The target is a bacterial transposase IS200-like domain-containing protein.

Target sequence: MPRANRYFLPDHLWHITHRCHKKEFLLKFAKDRSTWIKWLFEAKKRYGLQVLNYTVTSNHIHLLVHGHEDKDVIPRSLQLVAGRTGQEYNQRKKRKGAFWEDRYHATAVDVDEHLVKCLVYIDMNMVRARVVKHPKEWSHGGYPEIVKPQQRYRIISRDLLKRLLDIDDDLSKVYSGWVQAAVDERTPRQPGWTESVAVGCKVFVEKIKELLGGKACGRRVHEVDKTGSYALKEPVSAYNDVFGGEMGLLRSENRLFWDIYPDI

Starting nanobody binder, numbered sequentially along the chain: EVQLVESGGGLVQPGGSLTLSCAASGSTSGFELLAWYRQAPGKKRELVAGIDRDGDTYYMDSVKGRFTISRDNAKNSVYLQMNSLRAEDTAVYYCAAIEDPGGDEKYYWGQGTLVTVSS

In silico complex, binder last:
Amino acid sequence: MPRANRYFLPDHLWHITHRCHKKEFLLKFAKDRSTWIKWLFEAKKRYGLQVLNYTVTSNHIHLLVHGHEDKDVIPRSLQLVAGRTGQEYNQRKKRKGAFWEDRYHATAVDVDEHLVKCLVYIDMNMVRARVVKHPKEWSHGGYPEIVKPQQRYRIISRDLLKRLLDIDDDLSKVYSGWVQAAVDERTPRQPGWTESVAVGCKVFVEKIKELLGGKACGRRVHEVDKTGSYALKEPVSAYNDVFGGEMGLLRSENRLFWDIYPDI
Amino acid sequence: EVQLVESGGGLVQPGGSLTLSCAASGSTSGFELLAWYRQAPGKKRELVAGIDRDGDTYYMDSVKGRFTISRDNAKNSVYLQMNSLRAEDTAVYYCAAIEDPGGDEKYYWGQGTLVTVSS
């Protein structure tokens, strides 16, 4: 008999976003973006975090990770990376106060073509922002490592990417082709990837809704694009957007998706 | 869409001063950050100075104390006062305006103005 928790945890992909406190551009200098990446590598080294892609912007980060059988890996990793990045920034700038919003956002992402779409969407961030013309020009993201693996300081789990994408041959060639197609199409922003509880095929999204049970009350399944992708949206007044942890009245059973996936 | 035009670049001797100006075609009050970037030949574009919506200023370490960013909202303009110039400050300087409409940044760039510090 399949158990929802067992099935769900091993195969789940998480698109994580975390914004700087009060919309500040605390990652505007390259050295501060590099500090975040340094601690991401450390999290992989210490906890075995399985990173599929990432990008660091001037005021937030994107991180795509694979679920781990040890459910503490992801929350512990995020705590390390966010905590150390904020501490080093505040020390260097002689600044007091929070670097990050209280909570990060996590979107469950379906496998197959939805993984491909999410990987490419993350790498296209700074192209959409008009900072670079191609993801190869952005050194604070995963694209350069996906297409040209490093001998040292590897962050991306390329072998896992090959398995999840069912790629037997050259990941670099296949992935650079997908990214080039996205550059040529000039694909616009798609809020579903960053503002939803889950994105995937209809069956996947409905499984997530069912798993949430009463916590999903009032949330709706929406078609994201014409290719059959669906999203389960968060409530309009998301807890971490307006009312920080201390001022929030939202009970844990009514919080966002990650209460069902404890410690994320 | 906002257009940004830089001016004030030129040739200057080490120790000299220049003021860069950036005129915007529309209001700059809605941007999260107004900034000067620079790019030397063979190098990546780097942030030099920024001024945010609250008026707080930010500088890269090598220019702090020598450069001053300021803004004039009435004229939709951003300025960079550069003092005690060094050869290493030679670059094309770009004005940028950055907005964040719901979680993704968008940058607007000027065409650039050349600053040459000749020994």

All structures and binding outcomes here are computed, not measured.

## Mutant 1

Problem: The starting binder is our first reference. Its Tyr58 rests against target Lys28 and Phe29, while its Gly103 grazes target Arg19, His60 and Arg189. Do methionine in place of Tyr58 and tyrosine in place of Gly103 affect binding at all?

Solution: Yes, they greatly weaken predicted binding. No reliable bound arrangement emerges, so contacts cannot explain why.

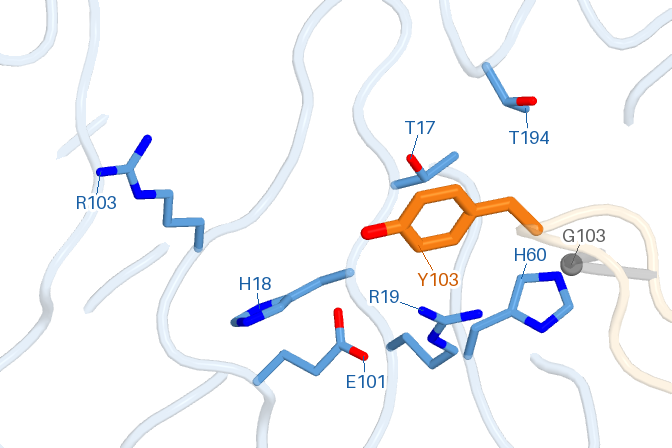
Tyrosine in place of Gly103 near target Arg19 and His60, with the old side chain gray, the new orange and target residues blue. Dashes in these pictures mark polar contacts in a single prediction; the text goes by what most predictions agree on, which may be fewer bonds.

## Mutant 2

Problem: Binder Glu32 touches target Phe25, and binder Lys106 lies against target Arg130. Do aspartate in place of Glu32 and methionine in place of Lys106 reduce affinity?

Solution: No, predicted affinity rises, and this becomes the reference. Asp32 keeps the Phe25 contact, while Met106 meets target Ala129 and Arg130. Removing a positive charge beside arginine probably relieves repulsion, though neither substitution is tested alone.

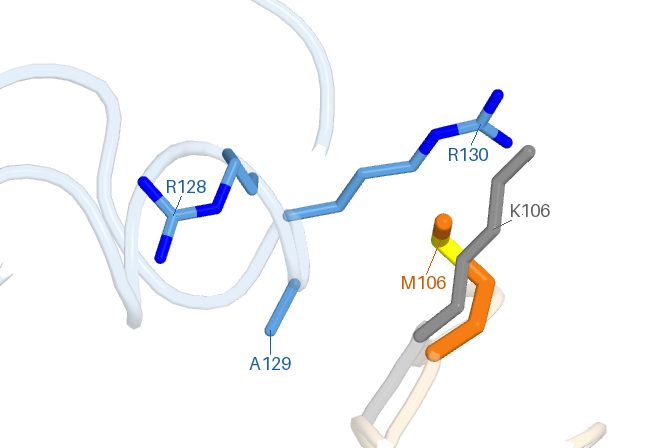
Methionine in place of Lys106 near target Ala129 and Arg130.

## Mutant 3

Problem: Binder Tyr58 contacts target Lys28 and Phe29. Binder Tyr107 hydrogen-bonds to target Ser58, pairs backbones with Ala129, and touches Ala129 and Val131. Is complex formation favoured or disfavoured by isoleucine in place of Tyr58 and asparagine in place of Tyr107?

Solution: Strongly disfavoured in the prediction, with no dependable pose. Asparagine may be too small to replace the Tyr107 ring, but either substitution could be responsible.

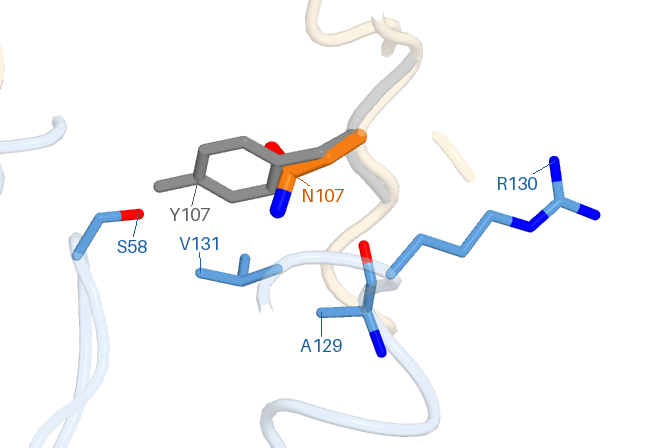
Asparagine in place of Tyr107, overlaid on the reference pose near target Ser58 and Val131.

## Mutant 4

Problem: Binder Leu33 and Ile98 touch target Phe25, and binder Asp104 forms a salt bridge with target Arg189. Are glutamine in place of Leu33, phenylalanine in place of Ile98 and tyrosine in place of Asp104 likely to strengthen binding?

Solution: No, predicted binding is far weaker. The pose is uncertain, so disturbed hydrophobic packing around Phe25 is only a guess.

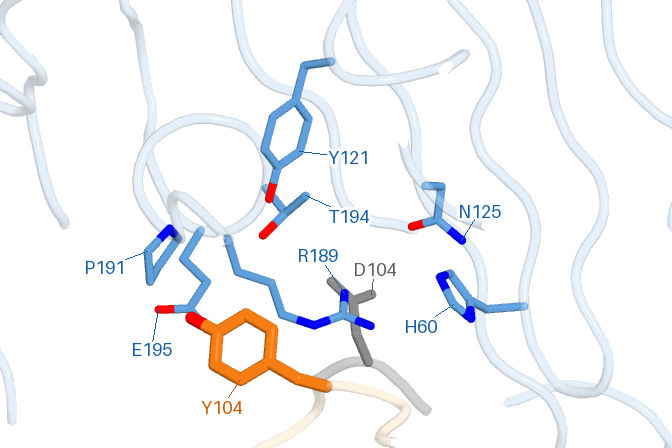
Tyrosine in place of Asp104 near target Tyr121 and Arg189.

## Mutant 5

Problem: In the binder's CDR3 loop, Asp100 and Asp104 pair with target Arg19 and Arg189 respectively. Asp100 also hydrogen-bonds to target Asn59, and the backbone of binder Gly103 to Arg19. Could you say whether leucine in place of both Asp100 and Gly103, with isoleucine in place of Asp104, is favourable?

Solution: No, it is predicted to be unfavourable. Both leucines touch target Lys23, Leu100 meets target Phe25, and Ile104 stays against Arg189, while binder Glu105 leaves Phe25. The new packing apparently cannot repay two lost salt bridges.

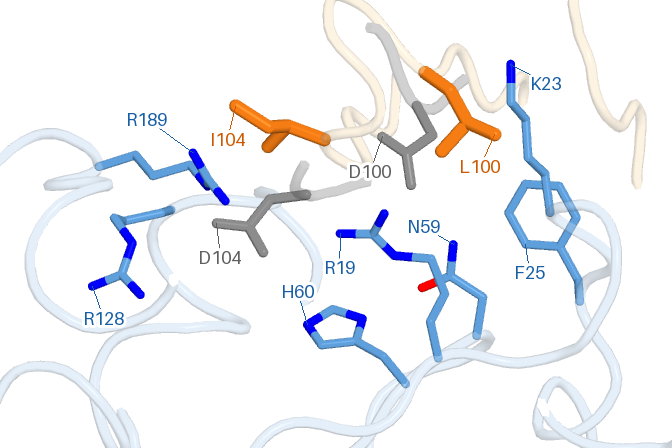
Leucine in place of Asp100 and isoleucine in place of Asp104 near target Arg19 and Arg189.

## Mutant 6

Problem: Binder Gly103 and Asp104 bond to target Arg19 and Arg189 respectively. Should a mutant with phenylalanine in place of each bind worse than the reference?

Solution: No, it is expected to bind about equally well, and the reference stays. Phe103 lies against target Thr17, Arg19 and His60, and Phe104 against Arg189. Broad aromatic contact may offset the lost hydrogen bond and salt bridge.

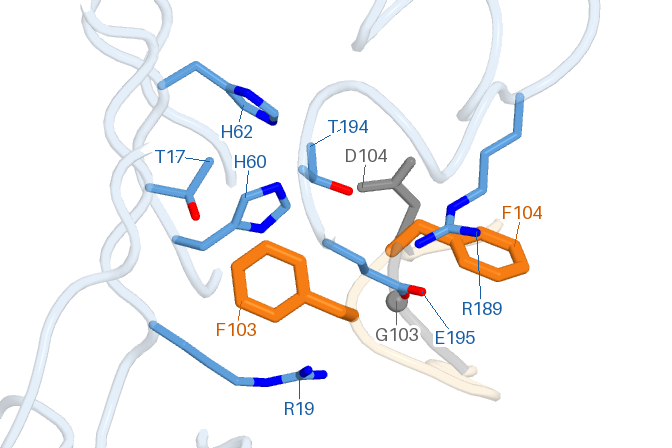
Phenylalanine in place of Gly103 and Asp104 near target Arg19, His60 and Arg189.

## Mutant 7

Problem: Binder Tyr59 skims target Phe29 and Lys93, binder Ile98 meets target Phe25, and binder Tyr107 engages target Ser58, Ala129 and Val131. Do alanine in place of Tyr59, valine in place of Ile98 and leucine in place of Tyr107 do anything to binding?

Solution: Yes, modelled binding weakens sharply. Val98 still touches Phe25, but Ala59 has no stable partner and Leu107 lacks the Ser58 hydrogen bond. The binder shifts, gaining some contacts but losing those of its framework residues Leu47 and Trp109. The losses probably outweigh the gains.

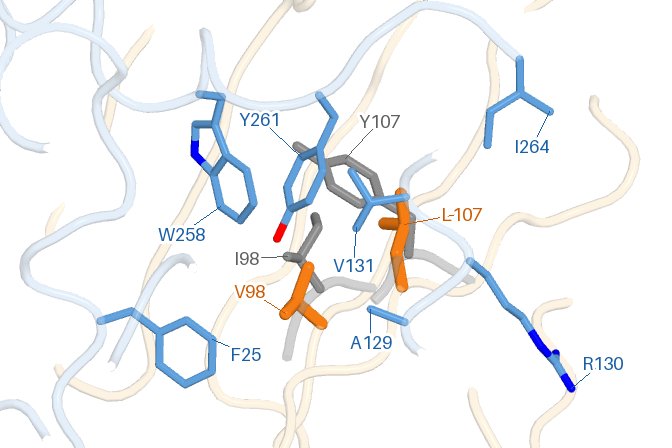
Leucine in place of Tyr107 and valine in place of Ile98 near target Phe25 and Val131, with the reference overlaid on the new pose.

## Mutant 8

Problem: Binder Asp32 touches target Phe25, and binder Tyr59 brushes target Phe29 and Lys93. Does arginine in place of both Asp32 and Tyr59 reduce affinity?

Solution: Yes, predicted affinity falls. Arg32 hydrogen-bonds to the backbone of target Lys22, Arg59 only grazes Phe29, and binder Glu105 loses contact with Phe25. Extra positive charge probably suits this lysine-rich surface poorly.

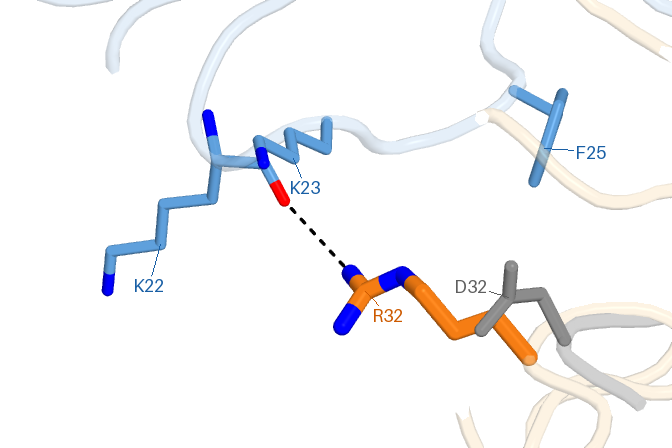
Arginine in place of Asp32 near target Lys22, Lys23 and Phe25.

## Mutant 9

Problem: Binder Asp100 bonds to target Arg19 and Asn59, and binder Gly102 skims target Arg189. Binder Glu105 hydrogen-bonds to target Thr57 and Ser58 and touches Phe25 and Asn59. Do tyrosine in place of Asp100, glutamine in place of Gly102 and leucine in place of Glu105 favour or disfavour the complex?

Solution: They are predicted to disfavour it heavily, leaving no trustworthy pose. Losing the polar network of two carboxylates is a plausible cause.

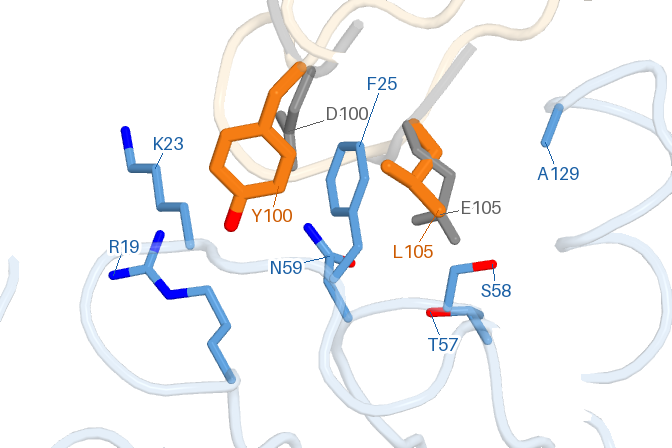
Leucine in place of Glu105 and tyrosine in place of Asp100 near target Arg19, Thr57 and Ser58.

## Mutant 10

Problem: Binder Ile98 contacts target Phe25, while binder Asp100 and Gly103 hold target Arg19. Are threonine in place of Ile98, glutamate in place of Asp100 and proline in place of Gly103 likely to strengthen binding?

Solution: No, much weaker binding is expected, and the placement is uncertain. Threonine is more polar, glutamate longer and proline more rigid than the residues they replace; any could upset the loop's fit.

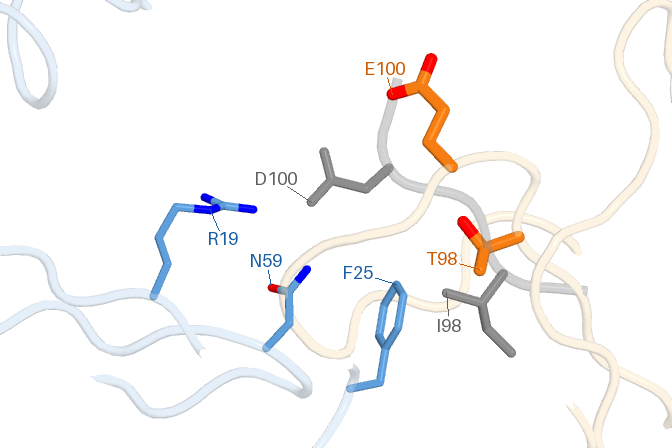
Glutamate in place of Asp100 and threonine in place of Ile98, overlaid on the reference pose near target Arg19 and Phe25.

## Mutant 11

Problem: Binder Leu33 meets target Phe25, binder Tyr59 grazes target Phe29 and Lys93, and binder Gly103 bonds to target Arg19. Would you call glycine in place of Leu33, threonine in place of Tyr59 and serine in place of Gly103 favourable?

Solution: No, the prediction is very unfavourable. Removing leucine's side chain may leave a gap beside Phe25, but there is no reliable pose to check.

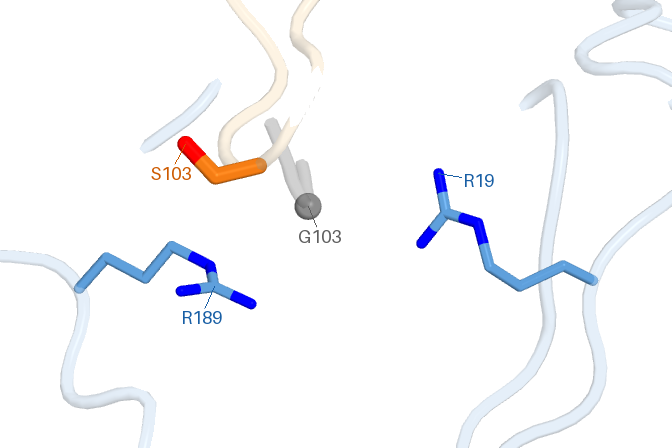
Serine in place of Gly103, overlaid on the reference pose near target Arg19 and Arg189.

## Mutant 12

Problem: Binder Asp100 engages target Arg19 and Asn59, and binder Tyr107 engages target Ser58, Ala129 and Val131. With serine in place of Asp100 and glutamine in place of Tyr107, should the mutant bind worse than the reference?

Solution: Yes, far worse by prediction, with no convincing complex. Polarity alone may be unable to stand in for aspartate's charge or tyrosine's ring.

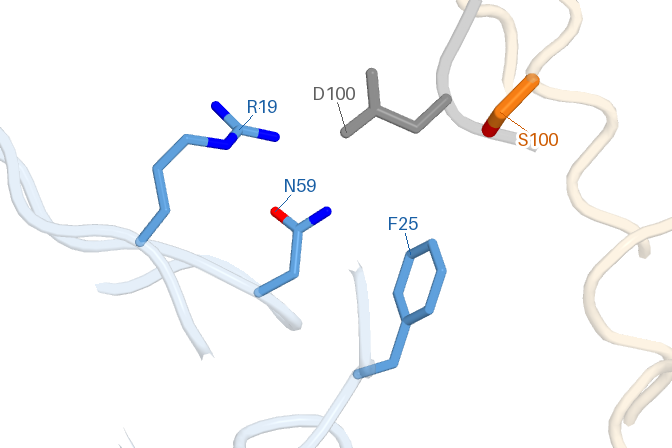
Serine in place of Asp100, overlaid on the reference pose near target Arg19 and Asn59.

## Mutant 13

Problem: In the binder's CDR2, Tyr58 leans on target Lys28 and Phe29, while neighbouring Tyr59 makes only glancing contact. Do leucine in place of Tyr58 and methionine in place of Tyr59 change binding at all?

Solution: Yes, computed binding is much weaker, and no clear pose emerges. Hydrophobicity alone seems insufficient here, though the two effects cannot be separated.

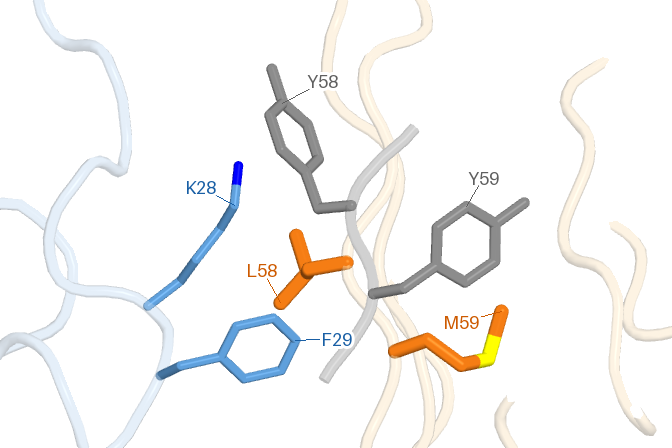
Leucine in place of Tyr58 and methionine in place of Tyr59 near target Lys28 and Phe29.

## Mutant 14

Problem: Binder Gly102 and Tyr108 skim target Arg189 and Arg130 respectively, and binder Met106 touches target Ala129 and Arg130. Do aspartate in place of Gly102, valine in place of Met106 and tryptophan in place of Tyr108 reduce affinity?

Solution: No, predicted affinity rises, making this the reference. Asp102 hydrogen-bonds through its backbone to Arg189. Val106 makes little contact, but Trp108 lies against Arg130, which also gains a bond to the backbone of binder Tyr107. Either the added negative charge or the larger ring could help.

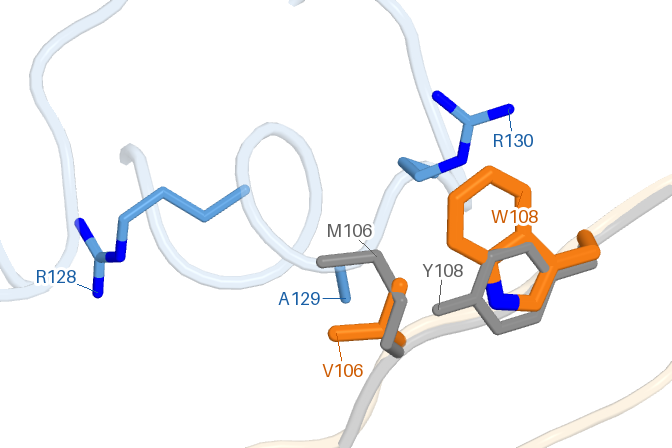
Valine in place of Met106 and tryptophan in place of Tyr108 near target Ala129 and Arg130.

## Mutant 15

Problem: Binder Tyr58 contacts target Lys28 and Phe29. Binder Val106 hardly reaches target Arg130, while binder Trp108 rests on it. Is complex formation favoured or disfavoured by aspartate in place of Tyr58, methionine in place of Val106 and tyrosine in place of Trp108?

Solution: Favoured in the prediction, so this becomes the reference. Asp58 keeps both contacts and adds salt bridges to target Lys28 and Lys93. Arg130 meets binder Met106 and pairs with binder Glu1, but loses its Tyr107 bond and most contact with position 108. The lysine bridges are a likely reason, though Asp58 is not tested alone.

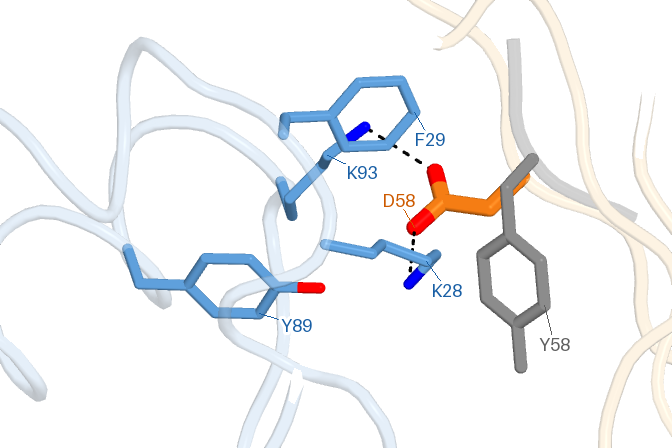
Aspartate in place of Tyr58 near target Lys28, Phe29 and Lys93.

## Mutant 16

Problem: Binder Ile98 touches target Phe25, and the backbone of binder Asp102 bonds to target Arg189. Are tryptophan in place of Ile98 and alanine in place of Asp102 likely to strengthen binding?

Solution: No, predicted binding drops steeply, with no dependable pose. Tryptophan may crowd Phe25, and losing a negative charge may also cost.

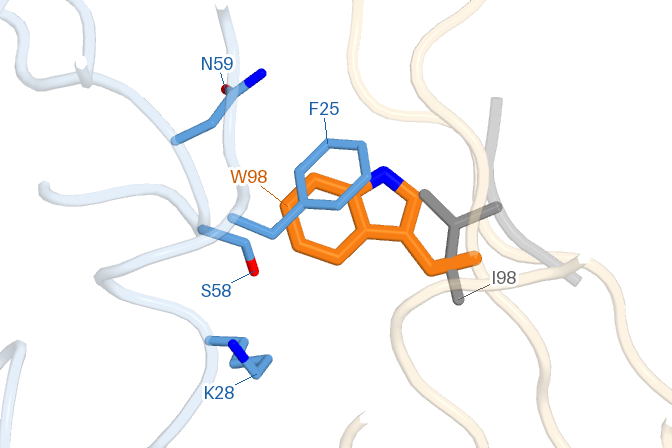
Tryptophan in place of Ile98 near target Phe25 and Lys28.

## What the target wants

The best design is mutant 15, predicted to bind far better than the start. It carries Asp32, Asp58, Asp102 and Met106 as its substitutions.

Final sequence: EVQLVESGGGLVQPGGSLTLSCAASGSTSGFDLLAWYRQAPGKKRELVAGIDRDGDTDYMDSVKGRFTISRDNAKNSVYLQMNSLRAEDTAVYYCAAIEDPDGDEMYYWGQGTLVTVSS

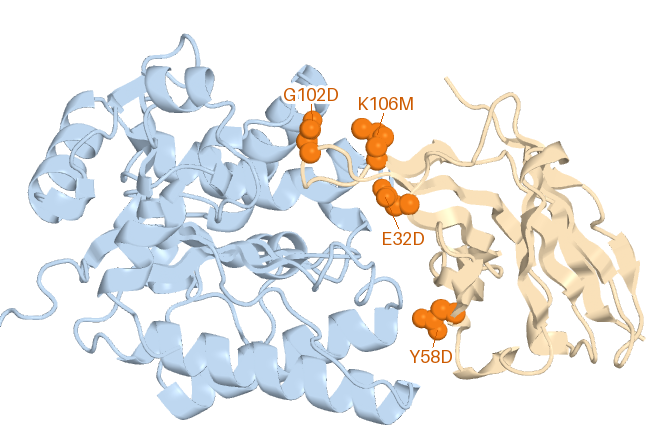
The final complex, with the target pale blue, the binder pale orange and side chains that differ from the start as orange spheres.

The predictions favour acidic binder residues facing the target's positive charges: Asp58 at Lys28 and Lys93, Asp61 at Lys31 and Arg92, Asp100 at Arg19, Asp102 and Asp104 near Arg189, and Glu1 at Arg130. They also favour keeping the hydrogen bonds of binder Glu105 and Tyr107 around target Ser58, and an uncharged residue at binder position 106.

Medium-sized hydrophobic side chains cover the target's aromatic rings: binder Leu33 and Ile98 on target Phe25, and binder Leu47 and Met60 on target Phe29. Paired phenylalanines are tolerated at binder positions 103 and 104, without clear gain.

The predictions argue against adding positive charge to the binder, putting aliphatic residues at position 58, or replacing Leu33, Ile98, Asp100, Glu105 or Tyr107. Every mutant altering binder Tyr59 also fares worse, despite its light contact. Because the substitutions come in groups, each of these preferences remains an inference.